Student: The target is Snakin-1, a plant antimicrobial peptide: MNSQYYIYPINSTDFCDSKCAVRCSKAGVQDRCLKYCGICCEKCHCVPSGTFGHKDECPCYRDMKNSKGKSKCP

The starting binder is an antibody Fv: VH: QVQLVQSGAEVKKPGASVKVSCKASGYNFTSLNINWVRQAPGQGLEWMGLINPKSGSTNYAQKLQGRVTMTTDTSTSTAYMELRSLRSDDTAVYYCARESYGIGLAYWGQGTLVTVSS VL: DIQMTQSPSSLSASVGDRVTITCKASQNIDEDLGWYQQKPGKAPKRLIYSANLLSSGVPSRFSGSGSGTEFTLTISNLQPEDFATYYCQQVHSSPLTFGQGTKLEIK

Folding the sequences together gives this model.
Amino acid sequence: MNSQYYIYPINSTDFCDSKCAVRCSKAGVQDRCLKYCGICCEKCHCVPSGTFGHKDECPCYRDMKNSKGKSKCP
Amino acid sequence: QVQLVQSGAEVKKPGASVKVSCKASGYNFTSLNINWVRQAPGQGLEWMGLINPKSGSTNYAQKLQGRVTMTTDTSTSTAYMELRSLRSDDTAVYYCARESYGIGLAYWGQGTLVTVSS
Amino acid sequence: DIQMTQSPSSLSASVGDRVTITCKASQNIDEDLGWYQQKPGKAPKRLIYSANLLSSGVPSRFSGSGSGTEFTLTISNLQPEDFATYYCQQVHSSPLTFGQGTKLEIK
């Protein structure tokens, strides 16, 4: 099982912090990226690989929407 | 497993200082801020401030500005909160807590009782 | 500074009841609100983050709602272990202020 795609319950905050640091490493506004990545990862226990794209790796993360119907998760 | 373990209870006289430690484990200590929150007996939670362990940058509650210093030692993964010029109304349980970006304080230390009495 | 005002300060309820606790921010905080439960002698436990998302391991009888300046915590089917003090906290901007707390007593 590839650990990049494994979803873990309980204690996911450390997982999310590590994955979001990588995901947001090239973001234009890092604090906002880290905030929404964290919100989404805490719910979904998954973050797509790389710094953009690959959202089909994490359907829950891919499908979260903001109030305007746009993707919530970076 | 993320853990925050704090130093033991302290009894102090007015005018003294206290320094509470908070040892973190189970995550990369420098990646997230440590917050300090206190609670006087029978009272609510009061945010005191935070420190970024990587940069050393701090943000303190205005009420405590000038009396509080928050520091870290990254070699021991330990945060410290020092409160000076203690008064009886500083009697409280002091907590350290780790934030996650924008989602609040998921992990808390066990608390440290500081009693200030003459 | 953003002031967080909780109501009521205390309430009593019976097992099986539905209770609602409210939190009002003095200015817009979007959805940047958490709810915490604290039992005597224990550190607070985060229940809700981002106004309405359950923390891991929190029973689904807890729910949060609201945005902007007004927020609620609802506990359905109240259980004996739910008697505690509940706090809201805004994480929109420093200082990260708490509400004054709501003590829930079970009859």

How does it sit?

Tutor: Every structure and binding effect here is computed, not measured. H: and L: mark the binder's heavy and light chains, target residues have no prefix, and numbering is sequential along each chain.

The binder lies against the target's helices. H:L32 and H:R98 meet D17, the arginine through a salt bridge. H:Y107 rests on T13, H:Y101 on L34 and L:S50 on I39. H:I103 and L:Y49 cover I39 and E42, and L:Y49 hydrogen-bonds to the K43 backbone. Salt bridges also join L:D32 to K35 and L:R46 to E42.

Student: What happens with H:Y101->Q and H:G102->E in CDR-H3?

Tutor: The tyrosine leans on L34, and the glycine grazes K35. Predicted binding is far weaker, with no reliable pose. Losing the ring or the glycine's flexibility could be responsible.

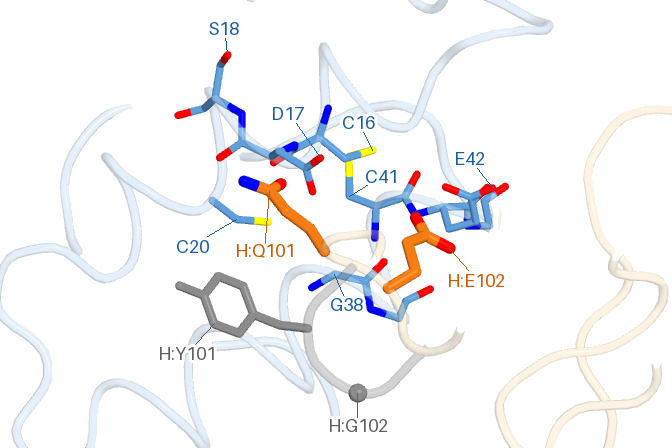
H:Y101->Q and H:G102->E are overlaid on the earlier pose near D17, I39 and E42, with old side chains gray, new ones orange and target residues blue. These views use one predicted model apiece and draw its polar contacts as dashes; some don't hold up in repeat predictions, and the text doesn't count them.

Student: And L:N52->D in CDR-L2?

Tutor: The asparagine has no stable target contact. The variant ranks higher and becomes the best design so far. The aspartate has none either, so contacts don't explain the gain.

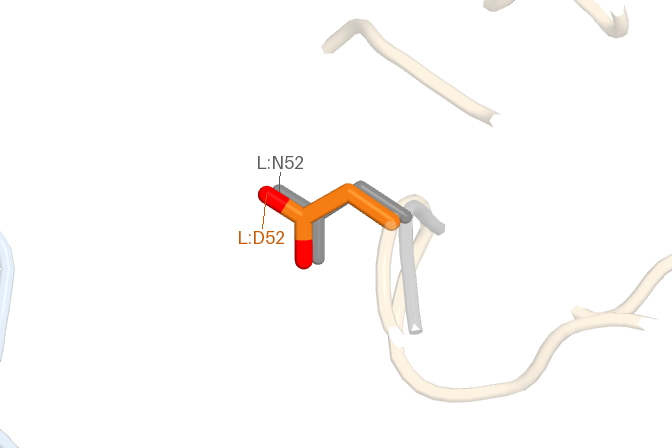
L:N52->D is shown with no target residue close enough to draw.

Student: What about H:L32->N, H:A106->H and L:Y49->D together?

Tutor: H:L32 rests on D17, and H:A106 brushes T13. The framework residue L:Y49 covers I39 and E42 and here hydrogen-bonds to the I39 and K43 backbones. This design is far less likely to bind, by the model, and its placement is uncertain. An aspartate near E42 may be repelled, though the trial doesn't separate the mutations.

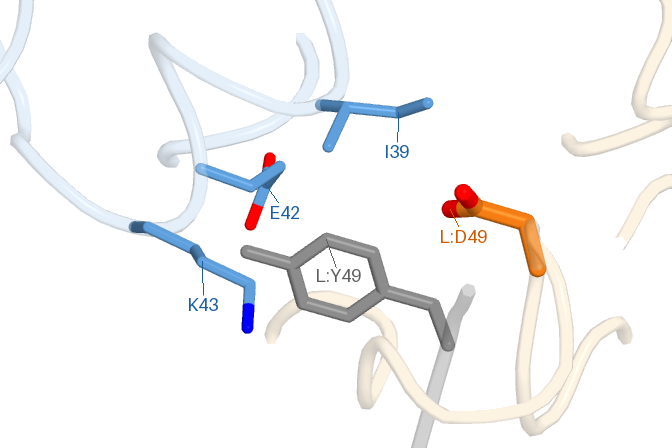
L:Y49->D is shown with I39, E42 and K43.

Student: How does H:Y101->D fare alone?

Tutor: The tyrosine now lies against D17 and L34, with its backbone hydrogen-bonded to D17. The mutation is predicted to diminish binding sharply, and no dependable pose emerges. It probably sacrifices packing while putting like charges together.

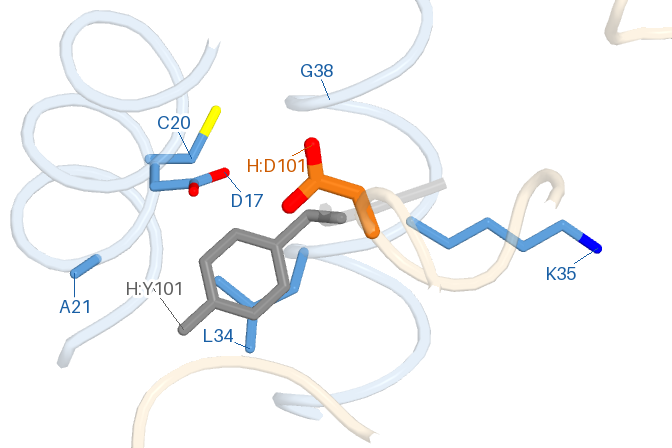
H:Y101->D is shown with D17, L34 and K35.

Student: Suppose H:R98->N, H:Y101->L and L:Y49->Q are combined?

Tutor: H:R98 forms salt bridges with D14 and D17, and both tyrosines sit as just described. The combination ranks far lower and has no trustworthy pose. Removing a charge and two rings plausibly strips away several anchors at once.

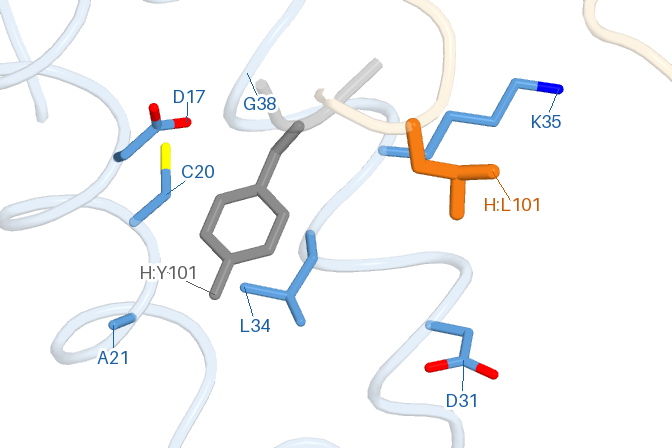
H:Y101->L is overlaid on the earlier pose near D17, L34 and K35.

Student: What does L:Y49->W do?

Tutor: It replaces the tyrosine that contacts I39, E42 and K43. The variant is predicted to bind much more weakly and cannot be placed reliably. Tryptophan is bulkier and lacks the hydroxyl. Along with the aspartate and glutamine variants, this suggests that the site needs tyrosine's particular shape and hydrogen bonding.

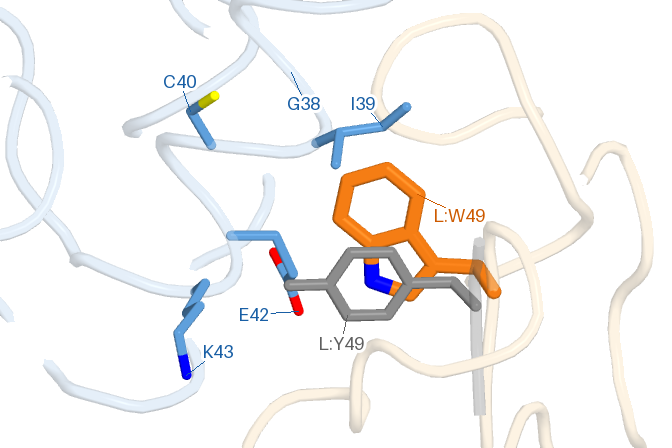
L:Y49->W is overlaid on the earlier pose near I39, E42 and K43.

Student: And L:L53->V in CDR-L2?

Tutor: The leucine only skims I39, K43 and M64. Predicted binding is far weaker, with no settled pose. Valine's shorter, beta-branched shape may fit poorly, but such light contacts hardly explain so large a loss.

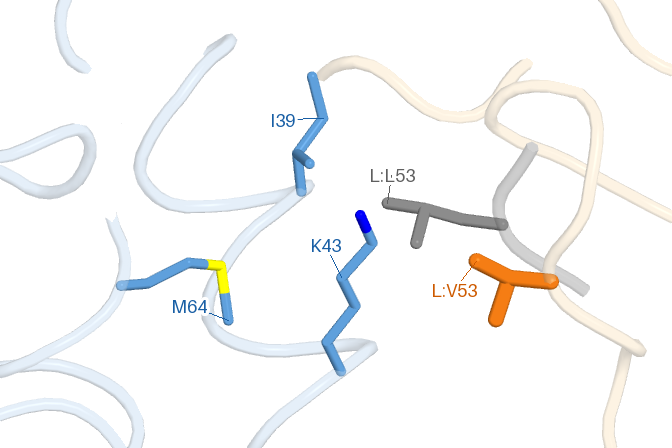
L:L53->V is shown with I39, K43 and M64.

Student: What about H:L32->K, H:N52->D and H:G104->Q, one in each heavy-chain CDR?

Tutor: Only the leucine has a steady partner, D17. This design is predicted to bind more tightly, so all three mutations carry forward. H:K32 forms a salt bridge with D17, while the other two make no lasting contact.

The pose also shifts. H:R98 loses its salt bridge to D17, and H:S100 and the H:Y101 backbone lose hydrogen bonds to it. New hydrogen bonds link H:R98 to T13, H:S100 to E42 and H:Y101 to the T13 backbone. Lysine seems a more natural partner for an acid than leucine, but its contribution isn't isolated here.

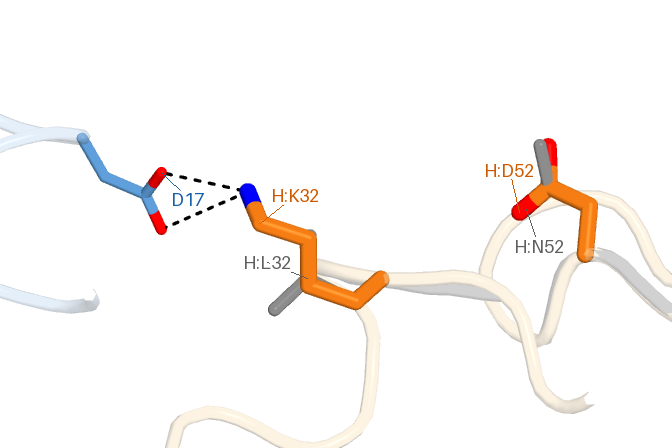
H:L32->K and H:N52->D are shown with D17, with the old binder overlaid on the new pose.

Student: How about L:S56->A in CDR-L2?

Tutor: The serine has no consistent partner on the target. The rank is about the same, and the mutation isn't kept. Alanine finds no partner either, so the hydroxyl seems dispensable.

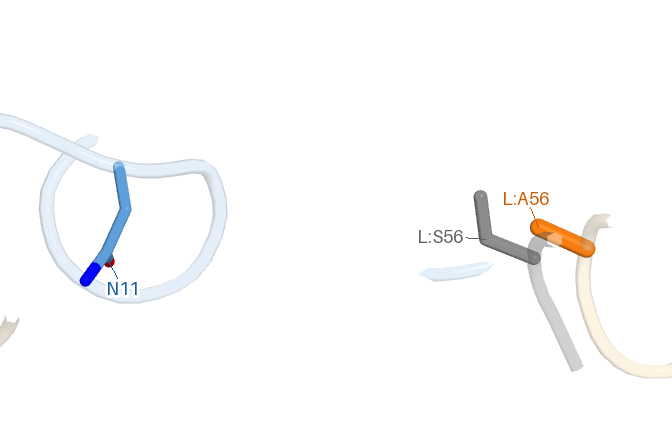
L:S56->A is shown with N11.

Student: And H:K32->Y, H:N33->D and H:Q104->I?

Tutor: H:K32 pairs with D17, while the others have no stable contact. The variant is much less likely to bind, by the model, and its pose is unresolved. Losing the salt bridge while adding an acid next door may disfavor this acidic patch.

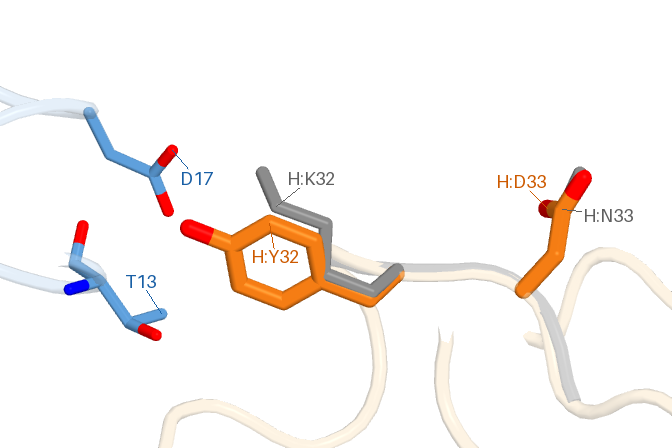
H:K32->Y and H:N33->D are overlaid on the earlier pose near T13 and D17.

Student: What comes of L:S50->D in CDR-L2?

Tutor: The serine hydrogen-bonds to K72. Predicted binding is essentially unchanged, so serine stays. The aspartate touches I39 and forms a salt bridge with K72, but the cost of shedding water from its charge may cancel the benefit.

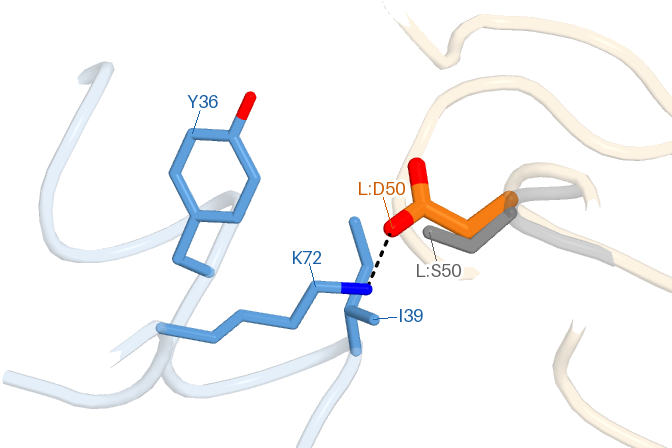
L:S50->D is shown with Y36, I39 and K72.

Student: What about H:K32->S by itself?

Tutor: That replaces the lysine paired with D17. The design ranks lower, and lysine stays. Serine makes no steady contact, the pose shifts, and H:R98 loses its bond to T13 as L:S50 settles against I39. This supports a role for a long, positive side chain at H:32.

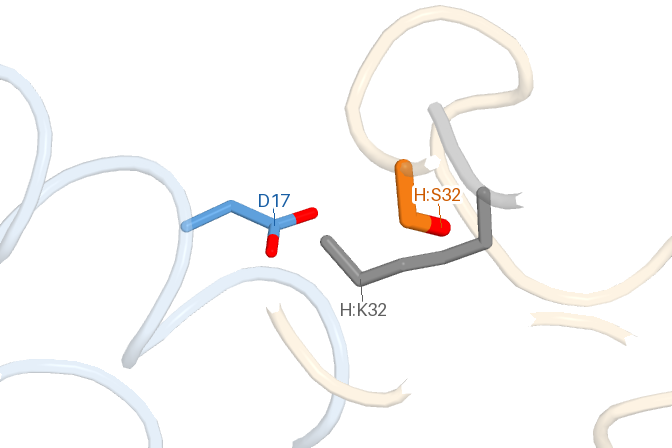
H:K32->S is shown with D17.

Student: And L:E31->D with L:L33->F in CDR-L1?

Tutor: The glutamate rests against the target's S67 and hydrogen-bonds to it, while the leucine has no steady contact. The pair is predicted to boost binding and joins the best design so far. L:D31 lies against Y36, hydrogen-bonds to it and forms a salt bridge with K72. The shorter acid may suit that spot, although L:F33, still without a target partner, could help by shaping the loop.

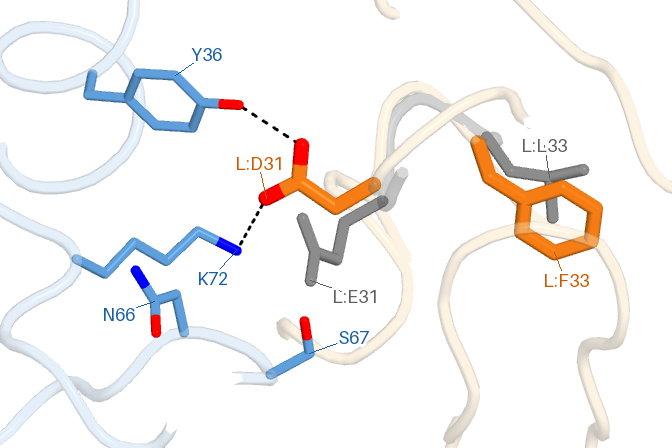
L:E31->D and L:L33->F are shown with the target's Y36, S67 and K72.

Student: What happens with H:G102->I, H:A106->Y and L:L53->D?

Tutor: H:G102 grazes K35 and I39, H:A106 brushes E42, and L:L53 now rests on M64. The variant ranks far lower, without a reliable pose. Added bulk may crowd CDR-H3, and aspartate is probably a poor match for methionine.

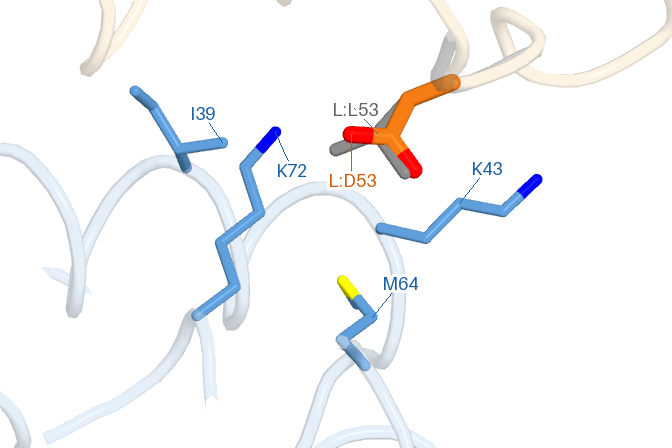
L:L53->D is overlaid on the earlier pose near I39, K43 and M64.

Student: How does H:Y27->R in CDR-H1 do?

Tutor: The tyrosine just reaches N11. The rank hardly moves, and tyrosine stays. Arginine gains a salt bridge with D14, but hydrogen bonds from the H:G26 backbone to N11 and from H:R98 to T13 disappear, perhaps an even trade.

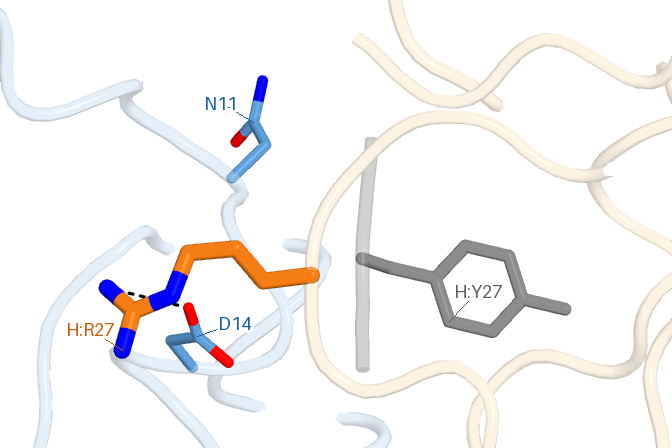
H:Y27->R is shown with N11 and D14.

Student: And H:I103->R in CDR-H3?

Tutor: By now the isoleucine has no stable target contact. Predicted binding is stronger, and the mutation is kept. The pose shifts, but arginine has no steady partner either, so the contacts leave the gain unexplained.

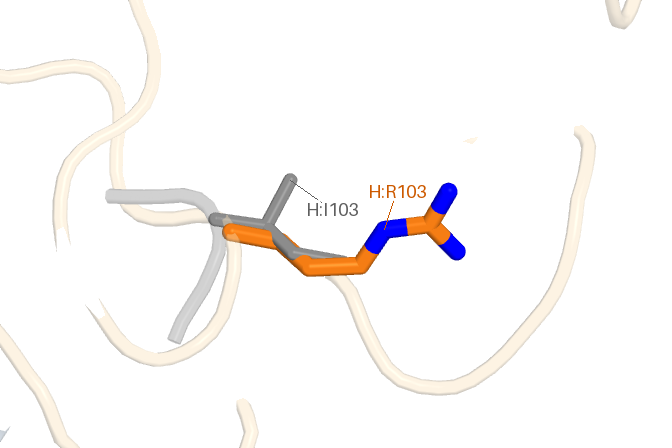
H:I103->R is shown with no target residue near enough to draw.

Student: Which design is best overall?

Tutor: The one carrying H:L32->K, H:N52->D, H:I103->R, H:G104->Q, L:E31->D, L:L33->F and L:N52->D. It ranks far higher than the start, and its interface is confidently predicted.

Its sequence is: VH: QVQLVQSGAEVKKPGASVKVSCKASGYNFTSKNINWVRQAPGQGLEWMGLIDPKSGSTNYAQKLQGRVTMTTDTSTSTAYMELRSLRSDDTAVYYCARESYGRQLAYWGQGTLVTVSS VL: DIQMTQSPSSLSASVGDRVTITCKASQNIDDDFGWYQQKPGKAPKRLIYSADLLSSGVPSRFSGSGSGTEFTLTISNLQPEDFATYYCQQVHSSPLTFGQGTKLEIK

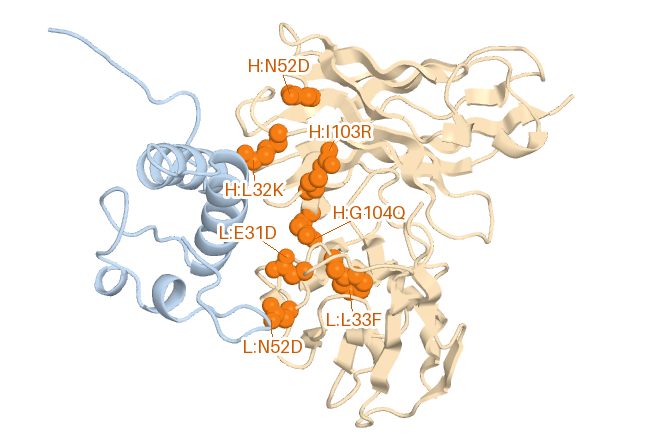
The final complex shows the target in pale blue and the binder in pale orange, with side chains that differ from the start as orange spheres.

Student: So what does this target want from a binder?

Tutor: The predictions favor two tyrosines surrounded by complementary charges. H:Y101 lies against C16, D17, G38 and I39 and hydrogen-bonds to T13 and D17. L:Y49 covers I39 and E42 and bonds to the K43 backbone.

Around them, positive H:K32 and L:R46 meet D17 and E42, while negative L:D31 and L:D32 meet K72 and K35. Hydrogen bonds run from H:R98 to T13, H:S100 to E42 and L:S50 to K72, and L:L53 gives M64 a hydrophobic partner.

The predictions argue against replacing either tyrosine, shortening L:L53 or removing the charge at H:32. Larger residues at H:102 and H:106 look risky, though they appear only in combinations. An extra salt bridge need not improve predicted binding, while positions without steady contacts, such as L:52 and H:103, can still matter.